# Fitting a nanobody to an Aeromonas chemotaxis protein

The surface covered by this nanobody consisted of two helical stretches and an adjoining loop on a chemotaxis protein from Aeromonas. All structures, and all effects on binding, were computed rather than measured.

Target sequence: MKIIAQILSGTDITTATKDRDGRKVTTGQVKLLTTDPSQIIDVAITEEQVTAGYHGMLKTIAGKGPTEFMVEYRNGSFGDDNGRHRQFNGFRLVDLPASVQNAKA

Starting nanobody: EVQLLESGGGEVQPGGSLRLSCAASGFTVSSYFTSWYRQAPGKQREWVSHIAPSGEANYAESVKGRFTISRDNAKNTLYLQMSSLRAEDTAVYYCARLDREYGRSVFVWGQGTLVTVKP

Numbering is sequential along each chain, with no antibody scheme. At the start, the binder's framework residues Tyr37 and Trp47 lay against the first stretch, around target Ala52. CDR1 and CDR2 spanned both stretches, while CDR3 hydrogen-bonded along the loop at target Asp95 to Pro97.

## 1. P53H/E56H

The P53H/E56H variant's predicted interaction lost strength against the starting design, which remained the running best. In CDR2, His53 added a hydrogen bond to the backbone of target Ala103 but lacked proline's contact with target Asn102. His56 gave up glutamate's packing against target Thr60. Either swap could have been responsible.

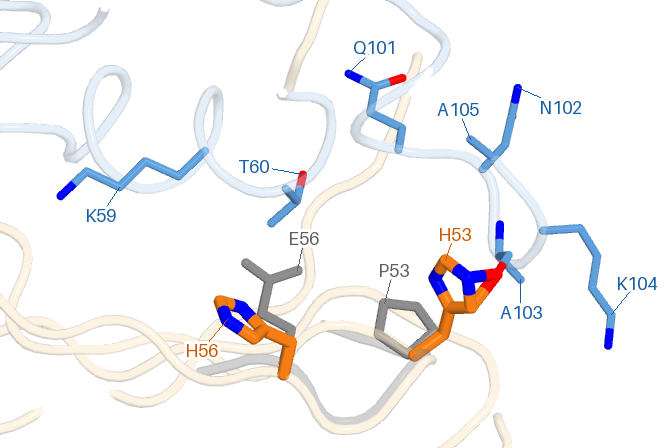
P53H/E56H near target Thr60, Asn102 and Ala103, with old side chains gray, new ones orange and target residues blue. In every panel, a dashed line is a polar contact in that particular model; a bond that most other predictions lack is treated as absent in the text.

## 2. A52I

In the A52I variant, computed recognition of the target was far poorer than in the running best. The binder's Ala52, in CDR2, had only grazed target Thr60, and with isoleucine the complex could not be modelled reliably. The larger side chain may have lacked room.

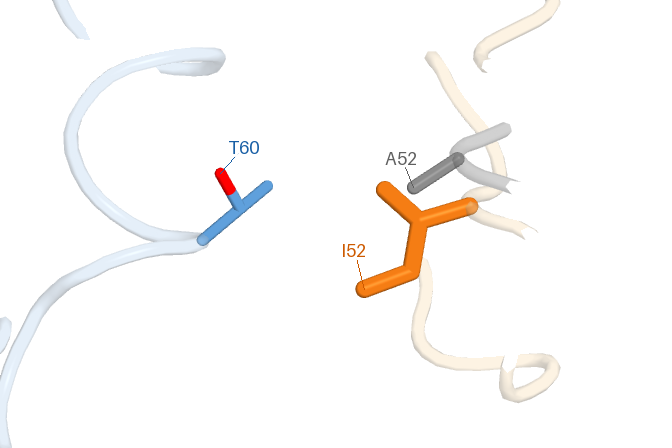
A52I beside target Thr60.

## 3. N58G

Following N58G, the binder was predicted to bind more tightly, and it became the running best. Asn58 in CDR2 had hydrogen-bonded to the backbone of target Gly56 and touched target Lys59; glycine made no lasting contact.

Elsewhere, binder Phe33, Leu98 and Arg100 gained packing against target Met57, Gln101 and Ala98, respectively, while CDR1 lost contacts with target Thr60, Asn102 and Ala103. Removing the side chain perhaps let the interface settle differently.

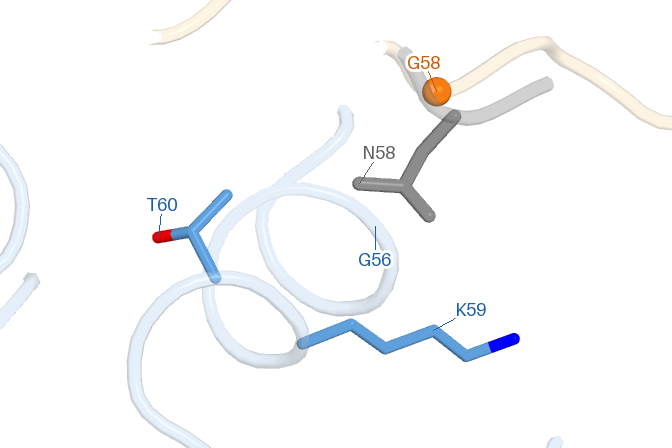
N58G beside target Gly56, Lys59 and Thr60.

## 4. R100V

With R100V, the modelled interaction weakened against the running best. Arg100 in CDR3 had hydrogen-bonded to the backbone of target Leu96 and rested against target Ala98 and Gln101. Valine kept the Ala98 contact and bonded to Gln101 through its backbone, but was apparently too short to reach Leu96.

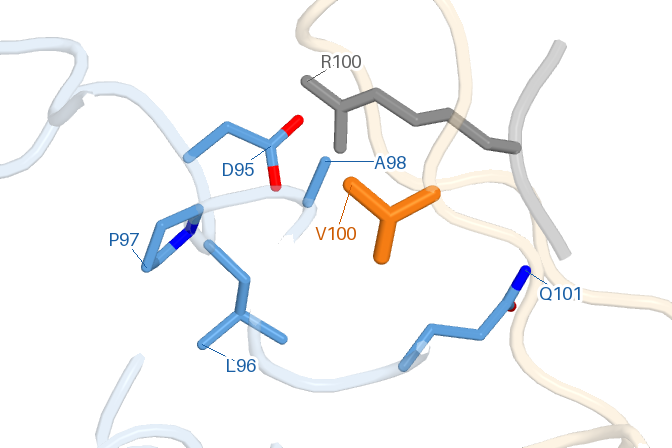
R100V among target Leu96, Ala98 and Gln101.

## 5. S54G/R100K

In the S54G/R100K variant, predicted recognition was poorer than in the running best. Neither residue at CDR2 position 54 engaged the target steadily. Lys100 retained the contacts with target Leu96 and Ala98 and formed a salt bridge with target Asp95, but no longer packed against target Gln101. That exchange may have been unfavorable, although the glycine could also have contributed.

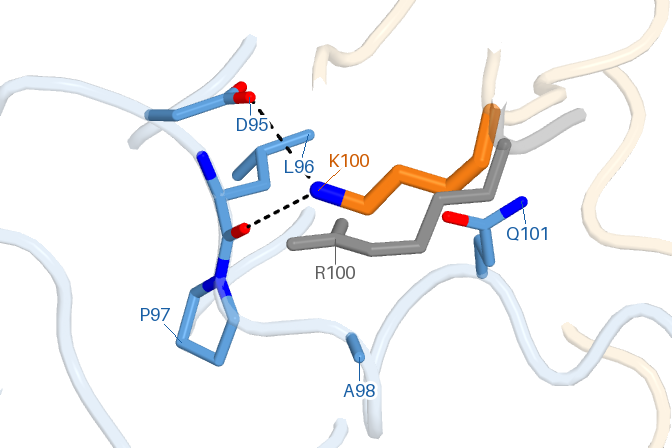
R100K near target Asp95, Leu96 and Gln101.

## 6. D99H/R100V

After D99H/R100V, the binder was expected to bind less tightly than the running best. Asp99 in CDR3 had scarcely reached target Gln101, whereas histidine packed against it and formed a hydrogen bond. The valine again lacked arginine's bond to target Leu96, a loss that the new contacts seemingly did not offset.

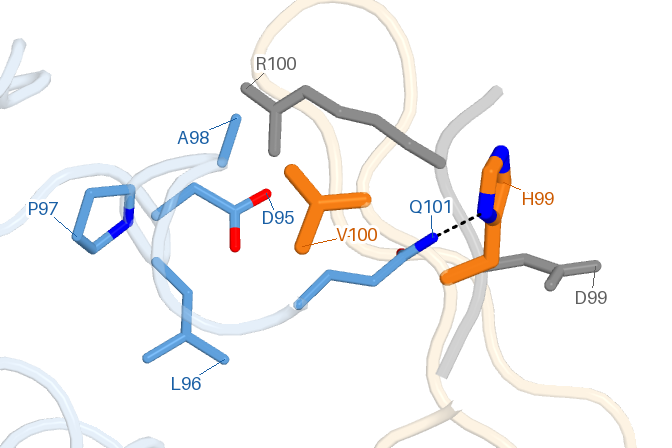
D99H/R100V near target Leu96, Ala98 and Gln101.

## 7. F33I/R100I

The F33I/R100I variant's computed interaction gained strength over the running best, and both swaps were carried forward. In CDR1, Ile33 kept phenylalanine's contact with target Val100 and exchanged target Met57 for Gln101. Ile100 replaced arginine's hydrogen bond to target Leu96 with packing, still touched target Ala98 and Gln101, and bonded to the latter through its backbone.

Binder Leu98 also moved its contact from target Gln101 to Met57. Isoleucine plausibly suited this largely nonpolar patch, but neither swap was tested alone.

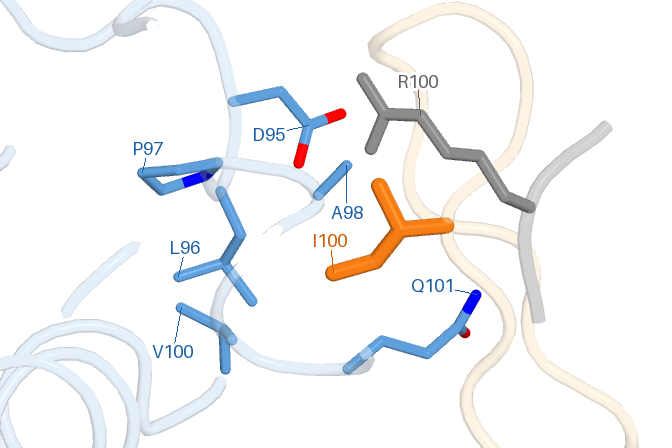
R100I among target Leu96, Ala98, Val100 and Gln101.

## 8. R104G

With R104G, predicted recognition fell far below that of the running best. Both arginine and glycine at this CDR3 position only brushed target Asp95, yet the binder shifted on the target. Direct contacts did not explain the loss; glycine's flexibility may have altered the loop.

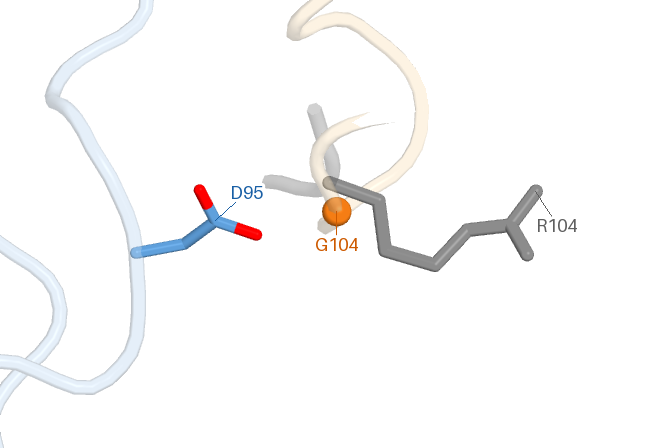
R104G beside target Asp95.

## 9. S54I

Following S54I, the binder was predicted to bind about as tightly as the running best, and the swap was not kept. Ser54 had no stable partner, while isoleucine lay against target Ala103 and Lys104. Extra packing near the end of the target chain apparently added little.

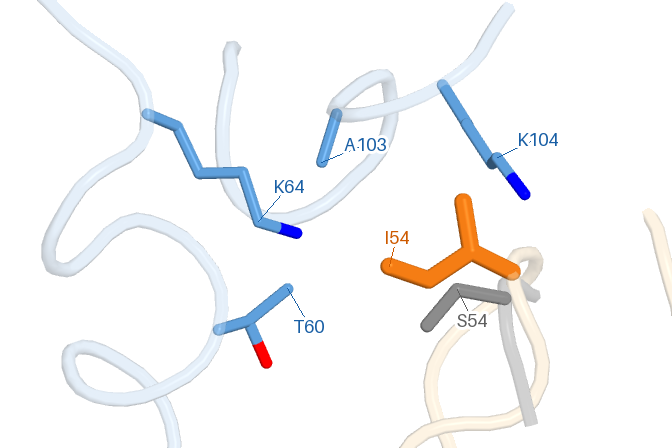
S54I near target Ala103 and Lys104.

## 10. L98H

The L98H variant's modelled interaction roughly kept the strength of the running best, so leucine stayed. Both side chains at this CDR3 position rested on target Met57, although binder Ile100 lost its packing against target Gln101. The site seemed to tolerate a more polar residue of similar size.

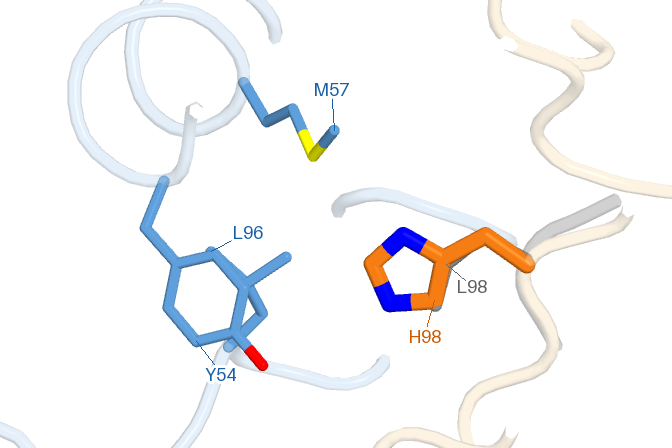
L98H among target Tyr54, Met57 and Leu96.

## 11. L98F

In the L98F variant, computed recognition was far poorer than in the running best. Leucine had touched target Met57, but phenylalanine left the binder without a dependable placement. Since histidine had been tolerated, the larger ring may have exceeded the available space.

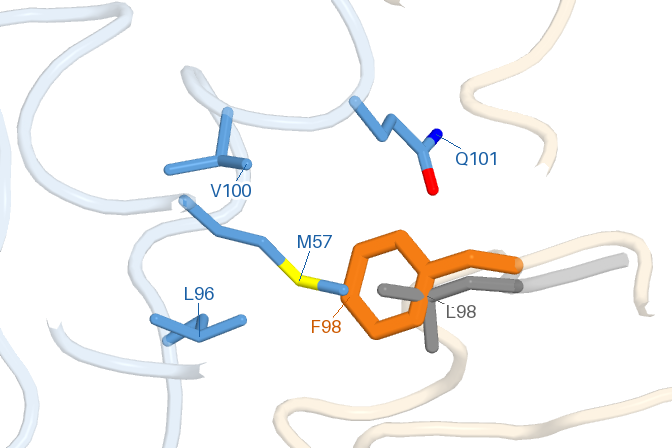
L98F among target Met57, Leu96, Val100 and Gln101.

## 12. S105T

After S105T, the binder was expected to bind more tightly, making this the running best. Like serine, Thr105 in CDR3 hydrogen-bonded to target Asp95 through both backbone and side chain. A bond to target Tyr54 disappeared, while binder Ile100 gained contact with target Val100. Threonine's extra methyl group may have steadied the loop while preserving the hydroxyl.

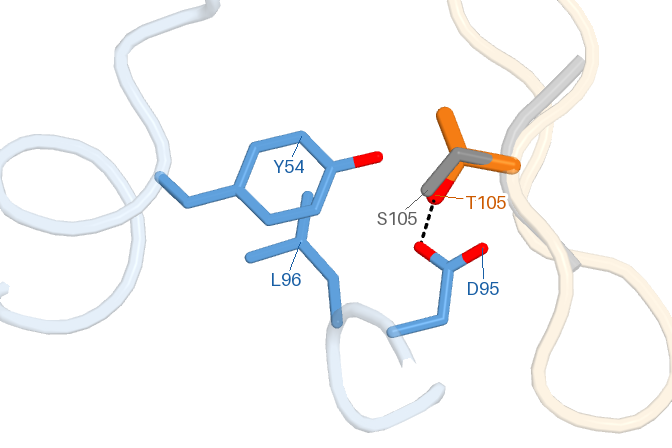
S105T beside target Tyr54, Asp95 and Leu96.

## 13. T105L

With T105L, the predicted interaction lost much of its strength against the running best. Threonine had made two bonds to target Asp95, and the leucine variant gave no trustworthy complex. Leucine is bulkier and lacks a hydroxyl, either of which could have mattered beside an acidic group.

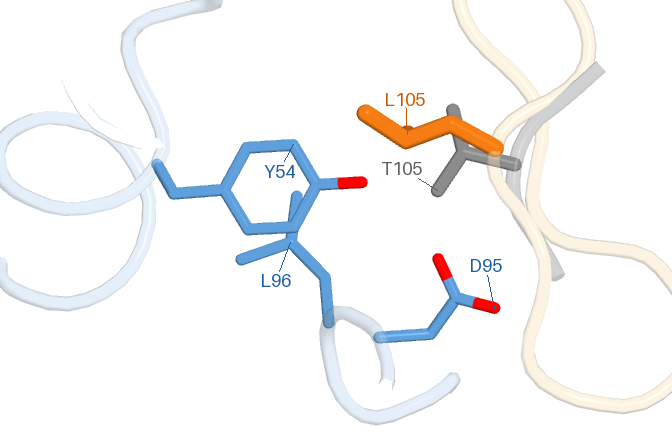
T105L beside target Tyr54, Asp95 and Leu96.

## 14. H50V

In the H50V variant, modelled recognition was far poorer than in the running best. Valine in CDR2 still touched target Met57, as histidine had. Packing against target Thr60 passed from binder Glu56 to binder Ala52, and binder Thr105 gained a bond to target Tyr54. These modest changes did not explain so large a loss.

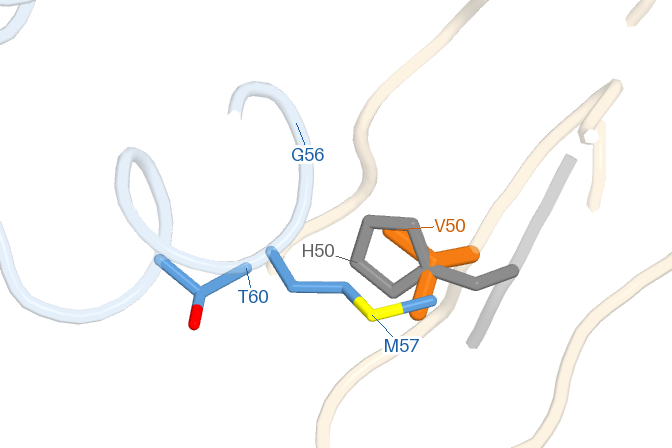
H50V near target Gly56, Met57 and Thr60.

## 15. I33W/T105H

Following I33W/T105H, the binder was predicted to bind far less tightly than the running best. Ile33 had rested on target Val100 and Thr105 had bonded to target Asp95; with both replaced, the binder's position became uncertain. Either ring could have crowded the interface.

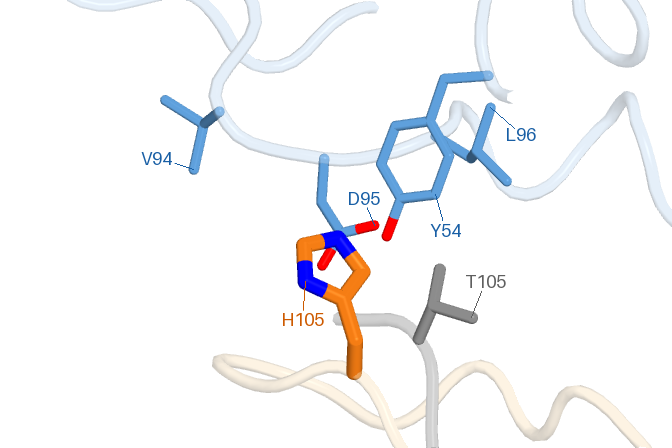
T105H laid onto the earlier design's pose, near target Tyr54, Val94, Asp95 and Leu96.

## 16. A52T/D99K

The A52T/D99K variant's computed interaction about matched the running best, and neither swap was kept. Thr52 packed against target Thr60, which alanine had only skimmed, while binder Glu56 lost that contact. Lys99 forfeited aspartate's hydrogen bond to target Gln101 and salt bridge with target Lys104. The effects may have been small or may have cancelled.

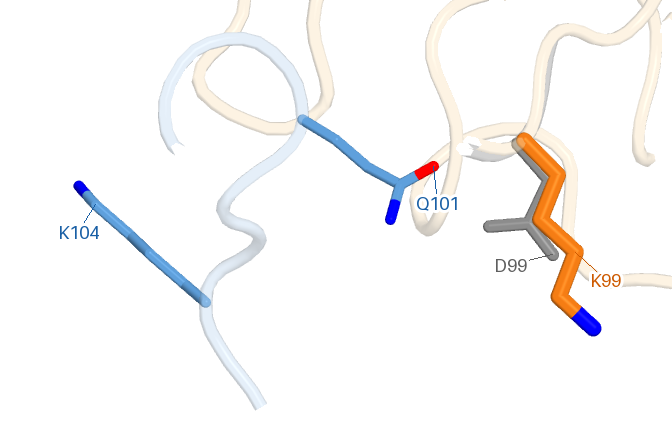
D99K near target Gln101 and Lys104.

## What this target wants from a binder

The best design came from trial 12 and carried F33I/N58G/R100I/S105T. Its predicted binding was far better than that of the starting design, with moderate confidence in the modelled interface.

Final nanobody: EVQLLESGGGEVQPGGSLRLSCAASGFTVSSYITSWYRQAPGKQREWVSHIAPSGEAGYAESVKGRFTISRDNAKNTLYLQMSSLRAEDTAVYYCARLDIEYGRTVFVWGQGTLVTVKP

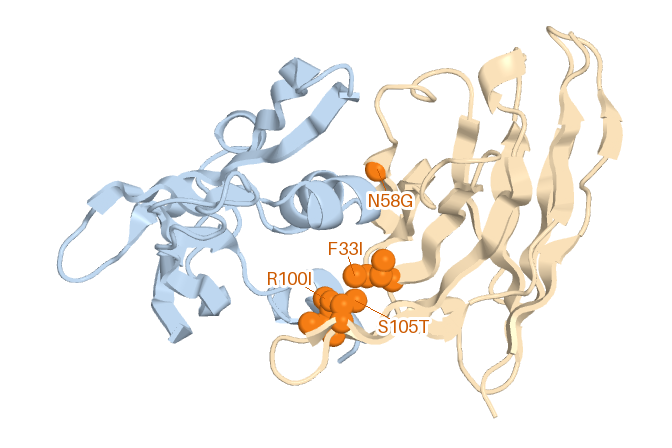
The final complex, with the target pale blue, the binder pale orange and side chains changed from the start as orange spheres.

The predictions favored moderately sized nonpolar side chains at the core: binder Ile33 against target Val100, Leu98 against target Met57, and Ile100 across target Leu96, Ala98, Val100 and Gln101. They also favored glycine at binder position 58 and a small hydroxyl-bearing residue at 105, preferably threonine, facing target Asp95.

Around this core, binder Glu56 and Asp99 paired with target Lys64 and Lys104, respectively, though neither salt bridge was shown to be essential. Framework Tyr37 and Trp47 held on around target Thr51 and Ala52, but were never varied.

The predictions favored keeping the binder's His50 and Arg104 despite their sparse contacts, and avoiding valine at 100, isoleucine at 52, phenylalanine at 98, leucine at 105, and paired bulky rings at 33 and 105.